# Nanobody design against a Desantisbacteria nucleotidyltransferase domain

The target is a nucleotidyltransferase domain-containing protein from Candidatus Desantisbacteria, possibly a single domain of it. The site spans helices, loops and a short strand, and the starting nanobody meets it mainly through CDR1 and CDR3.

Target sequence: MKLFEEWQDRNEQGAKILKRCKAVLCDIVPNAELILYGSSARGKIDHESDIDILVLVNTLVDWNLTDTIRNAIYDISLEENVVISTIIREKSLWMSPDYCLLPLYQNINREGVMVK

Starting nanobody: EVQLVESGGGLVQAGDSLRLSCTASGRSLSGYFVAWFRQAPGKEREFVSVIGMSGGNTDYADSVRGRFSISADSAKNTVYLQMNSLKPEDTAVYYCAVSLDYIPGVGYLRRDYFHWGQGTQVTVSS

Predicted complex (target, then binder):
Amino acid sequence: MKLFEEWQDRNEQGAKILKRCKAVLCDIVPNAELILYGSSARGKIDHESDIDILVLVNTLVDWNLTDTIRNAIYDISLEENVVISTIIREKSLWMSPDYCLLPLYQNINREGVMVK
Amino acid sequence: EVQLVESGGGLVQAGDSLRLSCTASGRSLSGYFVAWFRQAPGKEREFVSVIGMSGGNTDYADSVRGRFSISADSAKNTVYLQMNSLKPEDTAVYYCAVSLDYIPGVGYLRRDYFHWGQGTQVTVSS
Repeated sequence: MKLFEEWQDRNEQGAKILKRCKAVLCDIVPNAELILYGSSARGKIDHESDIDILVLVNTLVDWNLTDTIRNAIYDISLEENVVISTIIREKSLWMSPDYCLLPLYQNINREGVMVK
Repeated sequence: EVQLVESGGGLVQAGDSLRLSCTASGRSLSGYFVAWFRQAPGKEREFVSVIGMSGGNTDYADSVRGRFSISADSAKNTVYLQMNSLKPEDTAVYYCAVSLDYIPGVGYLRRDYFHWGQGTQVTVSS
């Protein structure tokens, strides 16, 4: 993964949005991990493309947790006038052998930016 | 609490058609993905088809593509599986399951689904 500080230096406005997402996620689930991936992680966030994020949690993913996270991220997306596309998974599932072979997993592991 | 109830299973002959329904109660499926899986005796549960409840995008296992059709009625909180040209190898318990999204490559895995119905038996005689 790339360093958040280096990515942030090129993406100050994007970093503010992502830090806001991270703060809200940690209020919902302590120790939630937020990872930026996709074109935004490779370059700069712009208002014409989706911000792709992966949310990893150390607790069971159920209906209530999923809706709470989605609604909170959606509220931020409206206020910041951006589109945020969110994947939510248990960290243990994401780190399992079935996921490690996915092109998406490998791309996130190589190019993703863990938000601090 | 949230329940997924499958219905429409039964005993049919090869070449027949059958329509399965999966209805959720307790929570709207809007914004989620709903899949059908099936499990034949002595085999692992396998992916059949998936639909996005908001976007309507679909995918199918190769073994059923062209014979089965998945659809949704979001207002009724219901997903349908139309099964045509049934074969004895389609005999299985059919389950519906829910995930937040569909990731090709892992969306075929039962572990990617966090909520499941009880299943409905489909038996196709030769």

Numbering runs sequentially along each chain rather than following an antibody scheme, and every replacement is in the nanobody. All structures and outcomes here are computed predictions, plausible but untested by experiment.

## 1. L100W, D101I and V106Y

In CDR3, Leu100 rests against target Thr66, Arg70 and Ile88, Asp101 forms a salt bridge with target Arg89, and Val106 meets target Tyr99 and Leu102. Predicted binding is far weaker, and the mutant has no reliable placement. Added bulk or the missing charge could be responsible.

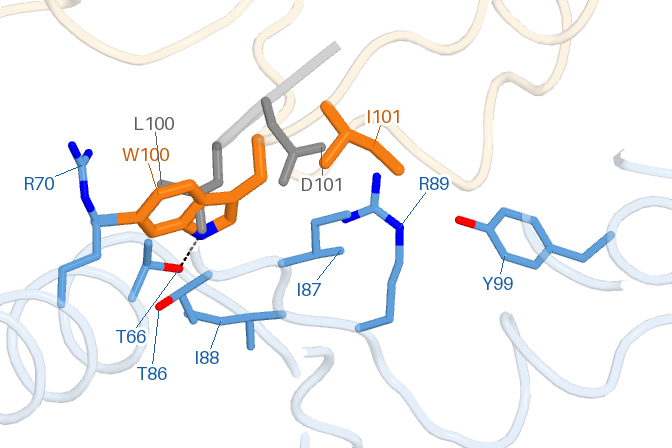
L100W and D101I near target Thr66, Arg70, Ile88 and Arg89, with old side chains gray, new ones orange and target residues blue. Throughout, dashed lines are the polar contacts of just the one model drawn; only those that persist from model to model count as bonds in the text.

## 2. R27A, Y32H and V106N

CDR1 residues Arg27 and Tyr32 both lie against target Trp63 and bond with target Asp67, while Val106 supplies hydrophobic contact. The modelled interface deteriorates sharply, leaving the binding position uncertain. Losing the Arg27 salt bridge is one possible cause among several.

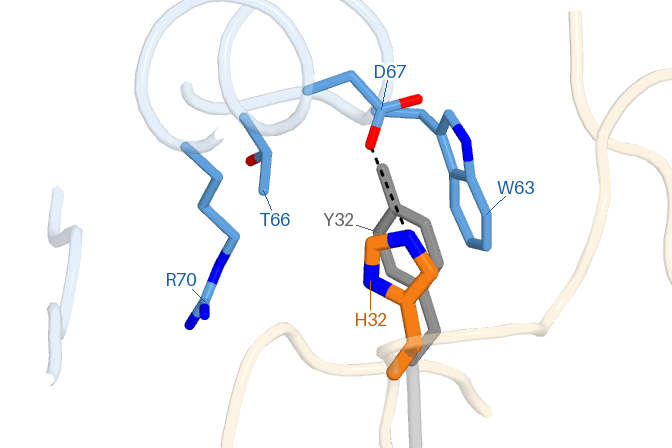
Y32H beside target Trp63, Thr66, Asp67 and Arg70.

## 3. D112V

Asp112 in CDR3 makes a salt bridge with target Arg89 and a hydrogen bond with target Tyr99. With valine, predicted affinity is higher, and this becomes the working design.

Val112 only grazes the target, but nearby Leu109 gains contact with target Tyr99, and Arg111 bonds with target Glu90 and Ser92. CDR1 loses some contact. The aspartate may have cost more to desolvate than its bonds repaid.

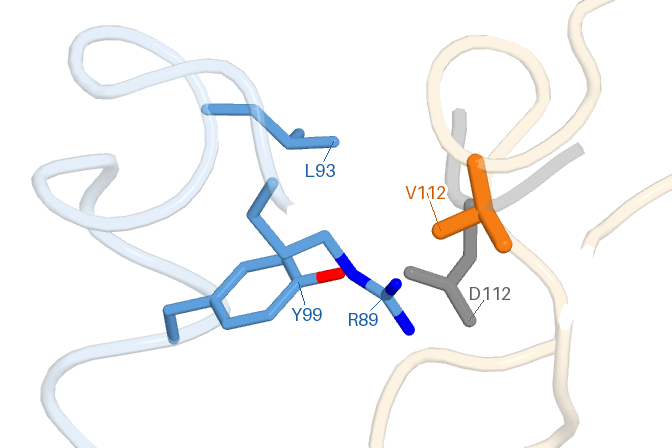
D112V with target Arg89, Leu93 and Tyr99.

## 4. Y32R, I103F and H115M

Tyr32 and His115 lie against target Trp63, and Ile103 only brushes target Ile87, Arg89 and Leu102. The modelled interface improves, and all three replacements carry forward.

Arg32 keeps the Trp63 contact and bonds with target Thr66 and Asp67, despite the like charge of target Arg70 nearby. Phe103 reaches target Ile87, Leu102 and Leu104, while Met115 stays on Trp63. Better hydrophobic coverage and a new salt bridge are both plausible contributors.

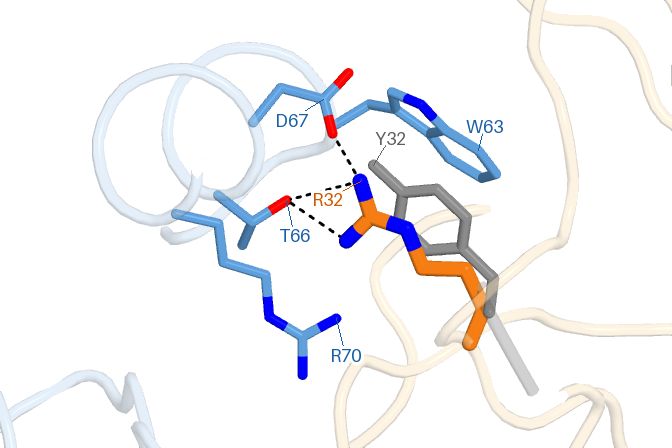
Y32R among target Trp63, Thr66, Asp67 and Arg70.

## 5. V98I, F103M and R111K

In CDR3, Val98 touches target Trp63, Phe103 covers the hydrophobic patch at target Ile87, and Arg111 contacts target Ser92 and Leu93. Predicted affinity is much lower.

Ile98 and Met103 still pack against the target, but Lys111 lacks the hydrogen bond to Ser92. Bonds from Tyr108 to target Asp98 and from the Val112 backbone to target Arg89 also disappear, suggesting that these conservative replacements together shift the loop.

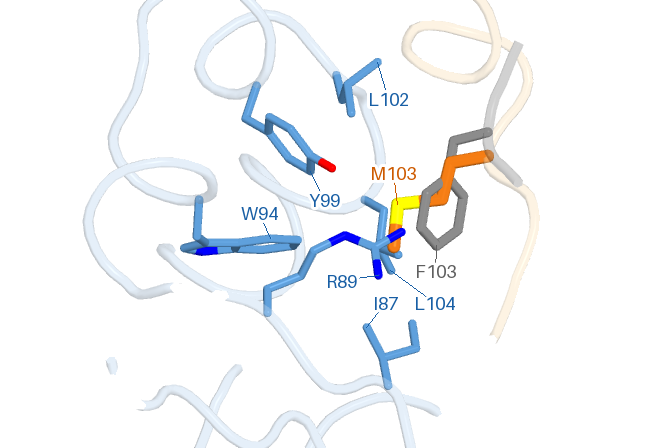
F103M with target Ile87, Trp94, Tyr99, Leu102 and Leu104.

## 6. L100G

This replacement removes the side chain lying against target Thr66, Arg70 and Ile88. Predicted binding is weaker.

Gly100 makes no lasting contact. Asp101 gains contacts along the target strand, but Val106 and Tyr108 lose target Asp98. Glycine probably leaves a gap and makes CDR3 more flexible.

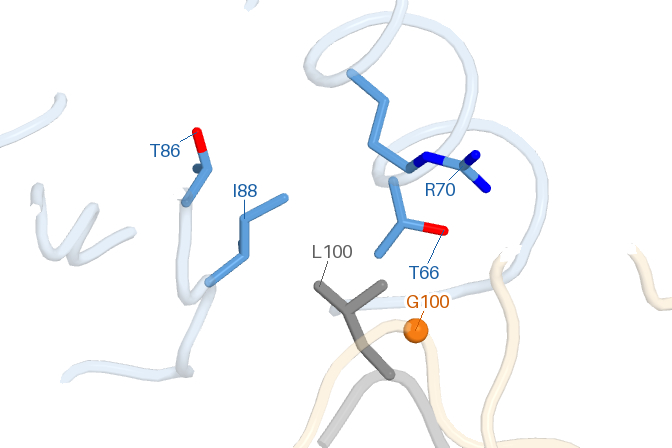
L100G near target Thr66, Arg70 and Ile88.

## 7. L100Y

The same leucine, against target Thr66, Arg70 and Ile88, becomes an aromatic residue. Predicted affinity is higher, so the working design takes Tyr100.

The partners are unchanged, and Val112 loses its packing on target Tyr99. The ring may cover this surface more fully, though the contacts alone do not explain the gain.

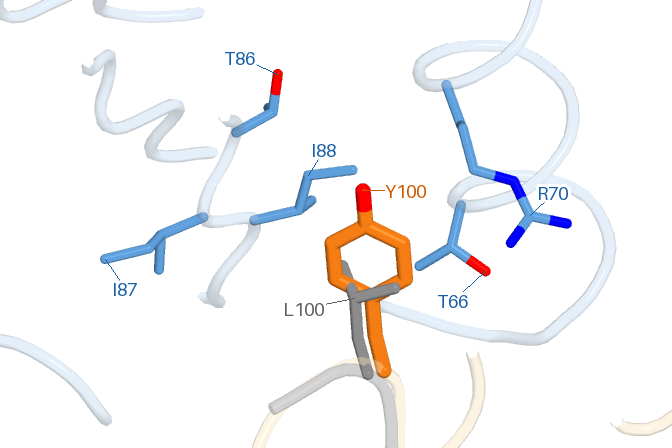
L100Y against target Thr66, Arg70 and Ile88.

## 8. S28A, G105F and R111F

Ser28 in CDR1 skims target Trp63, Gly105 in CDR3 skims target Leu102, and Arg111 contacts target Ser92 and Leu93. The modelled interface deteriorates severely, with no dependable docking. Phenylalanine cannot make the arginine's hydrogen bond and might strain the loop at 105, but the effects cannot be separated.

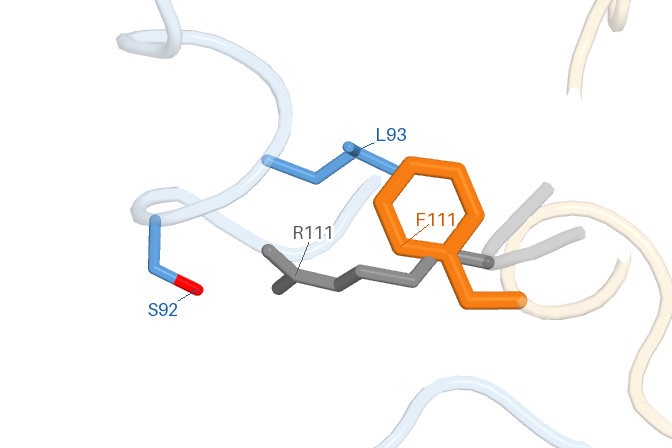
R111F near target Ser92 and Leu93, with the mutant laid onto the earlier design's pose.

## 9. R32Y

Arg32 lies on target Trp63 and bonds with target Thr66 and Asp67. Restoring tyrosine alone makes predicted binding much weaker.

Tyr32 touches Trp63 and Thr66 but forms no bond with Asp67, and Phe114 loses target Val61. In this background, arginine's polar contacts appear to outweigh any repulsion from target Arg70.

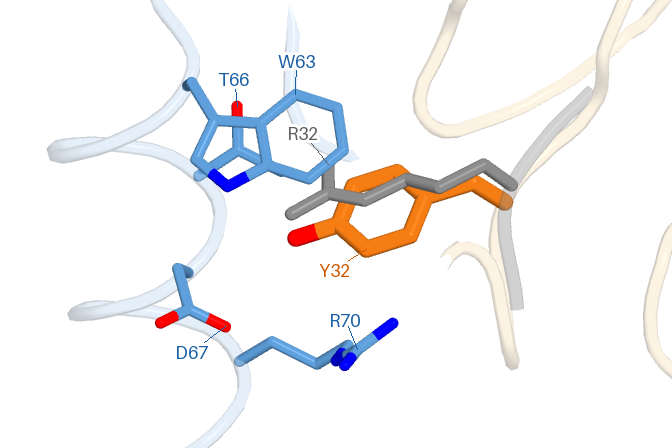
R32Y with target Trp63, Thr66, Asp67 and Arg70.

## 10. Y108L, L109V and F114Y

In CDR3, Tyr108 and Leu109 both engage target Asp98, while Phe114 sits against target Val61, Asp62 and Trp63. Predicted affinity is far lower, and no trustworthy complex emerges. The shorter side chains may release Asp98, or the added hydroxyl at 114 may fit poorly.

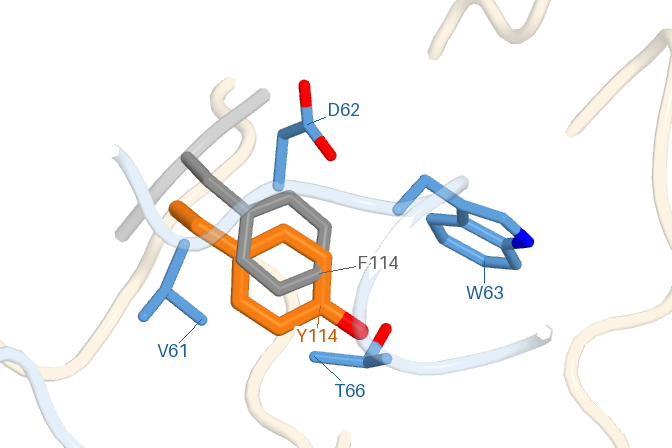
F114Y beside target Val61, Asp62 and Trp63.

## 11. S28P, R32S and L109Q

Ser28 lightly touches target Trp63, Arg32 engages target Trp63, Thr66 and Asp67, and Leu109 rests on target Asp98. The modelled interface deteriorates greatly.

Gln109 hydrogen-bonds to Asp98, but Pro28 and Ser32 hold no stable contact, and Tyr100 trades target Ile88 for Trp63. Serine is probably too short to reach the helix, and proline may reshape CDR1.

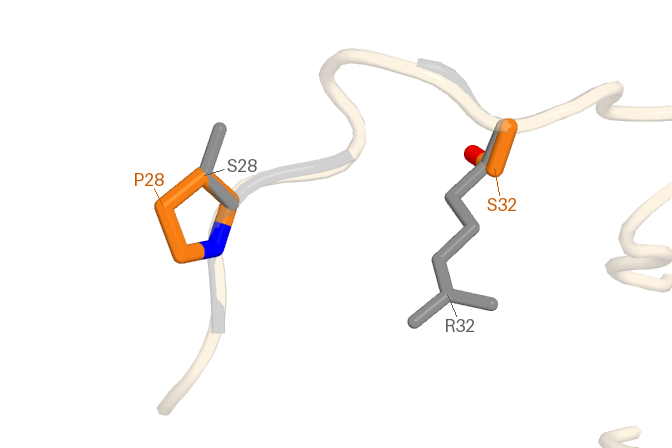
R32S and S28P, with the old binder laid onto the new pose and no target residue near enough to draw.

## 12. R32Y, Y108K and V112Y

Arg32 pairs with target Asp67, Tyr108 hydrogen-bonds to target Asp98, and Val112 sits loosely by target Arg89, Leu93 and Tyr99. Predicted binding is far weaker, and the placement is unresolved. R32Y alone is already costly in this background, so little can be inferred about the other replacements.

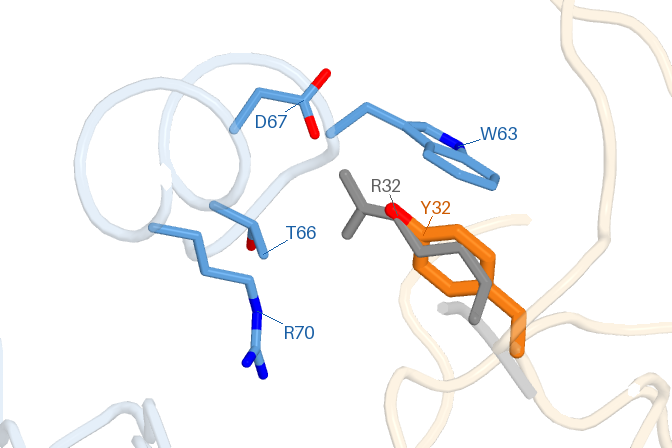
R32Y near target Trp63, Thr66, Asp67 and Arg70.

## 13. S28V, L29W and S30W

Along CDR1, Ser28 grazes target Trp63, Leu29 packs against it, and Ser30 grazes target Arg70. This mutant's predicted affinity is much lower.

None of the new side chains settles on the target, and Arg27 loses target Trp63, Asn64 and Asp67. The extra bulk likely displaces the loop.

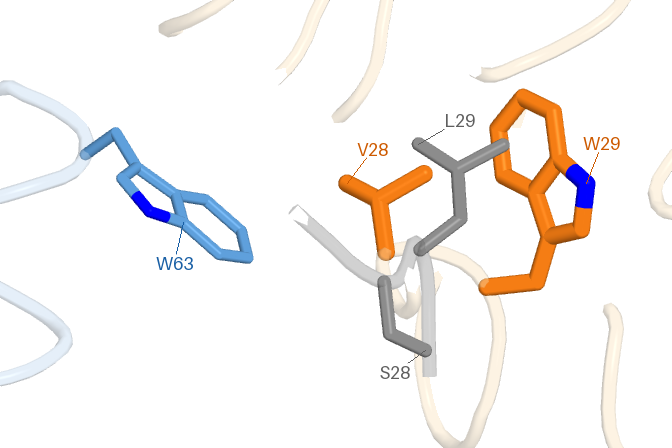
S28V and L29W with target Trp63.

## 14. R32Y, Y100P and R110S

Arg32 engages target Trp63, Thr66 and Asp67, Tyr100 covers target Thr66, Arg70 and Ile88, and Arg110 in CDR3 has no regular partner. The modelled interface improves, making this the working design.

Tyr32 now hydrogen-bonds to Asp67 and the Trp63 backbone. Pro100 packs on target Arg89, and the backbones of Pro100 and Gly31 bond with Arg70. Ser99 gains a bond to Arg89, Arg111 switches from target Ser92 to Ser96, and Ser110 stays free.

Since R32Y alone lowers predicted affinity, its effect depends on the accompanying replacements. Proline may reshape CDR3 and make room for Tyr32, though no mutant isolates it.

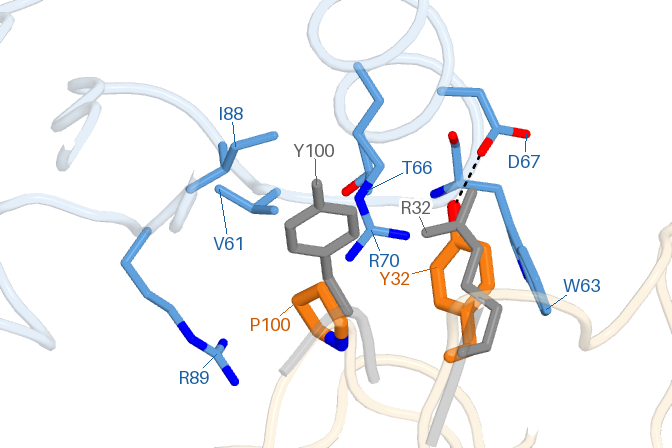
R32Y and Y100P with target Trp63, Thr66, Asp67, Arg70 and Arg89.

## 15. S28T, G31D and M115H

Ser28 brushes target Trp63, the Gly31 backbone bonds with target Arg70, and Met115 lies against Trp63. Predicted affinity is essentially unchanged, and the working design stays as it is.

Thr28 remains peripheral, Asp31 keeps the backbone bond without forming a salt bridge, and His115 adds a hydrogen bond to Trp63. These positions seem tolerant, unless their effects cancel.

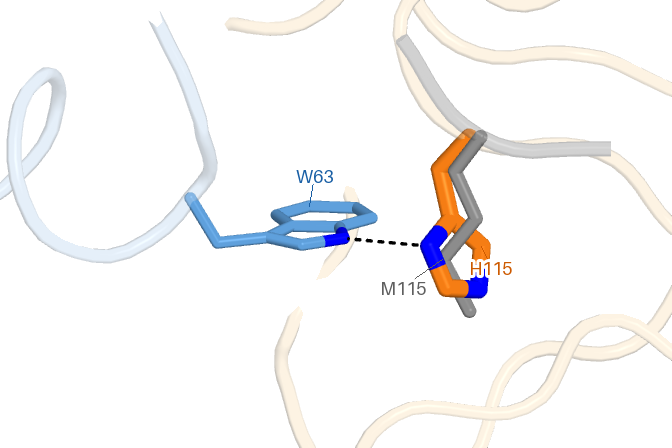
M115H against target Trp63.

## What the target wants

The best design is mutant 14, which differs from the start by L100P, I103F, R110S, D112V and H115M. Its modelled interface is confident, and its predicted binding is far stronger than the start's.

Final nanobody: EVQLVESGGGLVQAGDSLRLSCTASGRSLSGYFVAWFRQAPGKEREFVSVIGMSGGNTDYADSVRGRFSISADSAKNTVYLQMNSLKPEDTAVYYCAVSPDYFPGVGYLSRVYFMWGQGTQVTVSS

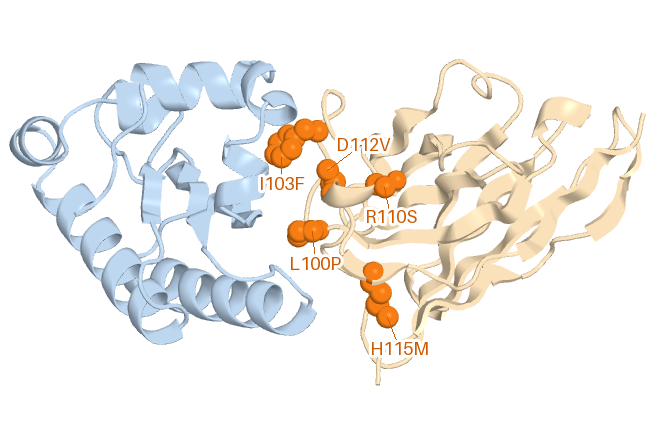
The final complex, with the target pale blue, the binder pale orange and side chains that differ from the start as orange spheres.

The predictions favor surrounding target Trp63, here with binder Val2, Arg27, Leu29, Tyr32, Val98, Phe114 and Met115. Target Asp67 takes a salt bridge from Arg27 and a bond from position 32, where arginine suits the Tyr100 design and tyrosine works alongside Pro100 and Ser110.

In CDR3, they favor tyrosine or proline at 100, each in its own context, and valine over aspartate at 112. The best design also keeps Asp101 against target Arg89, hydrophobic Phe103 and Val106 over the patch around target Leu102, and Arg111 reaching target Ser96 and Asp98, although none of these is tested alone.

The predictions argue against glycine at 100, combined bulky replacements at 28 to 30, and changes that leave position 32 without a polar partner on the Asp67 helix.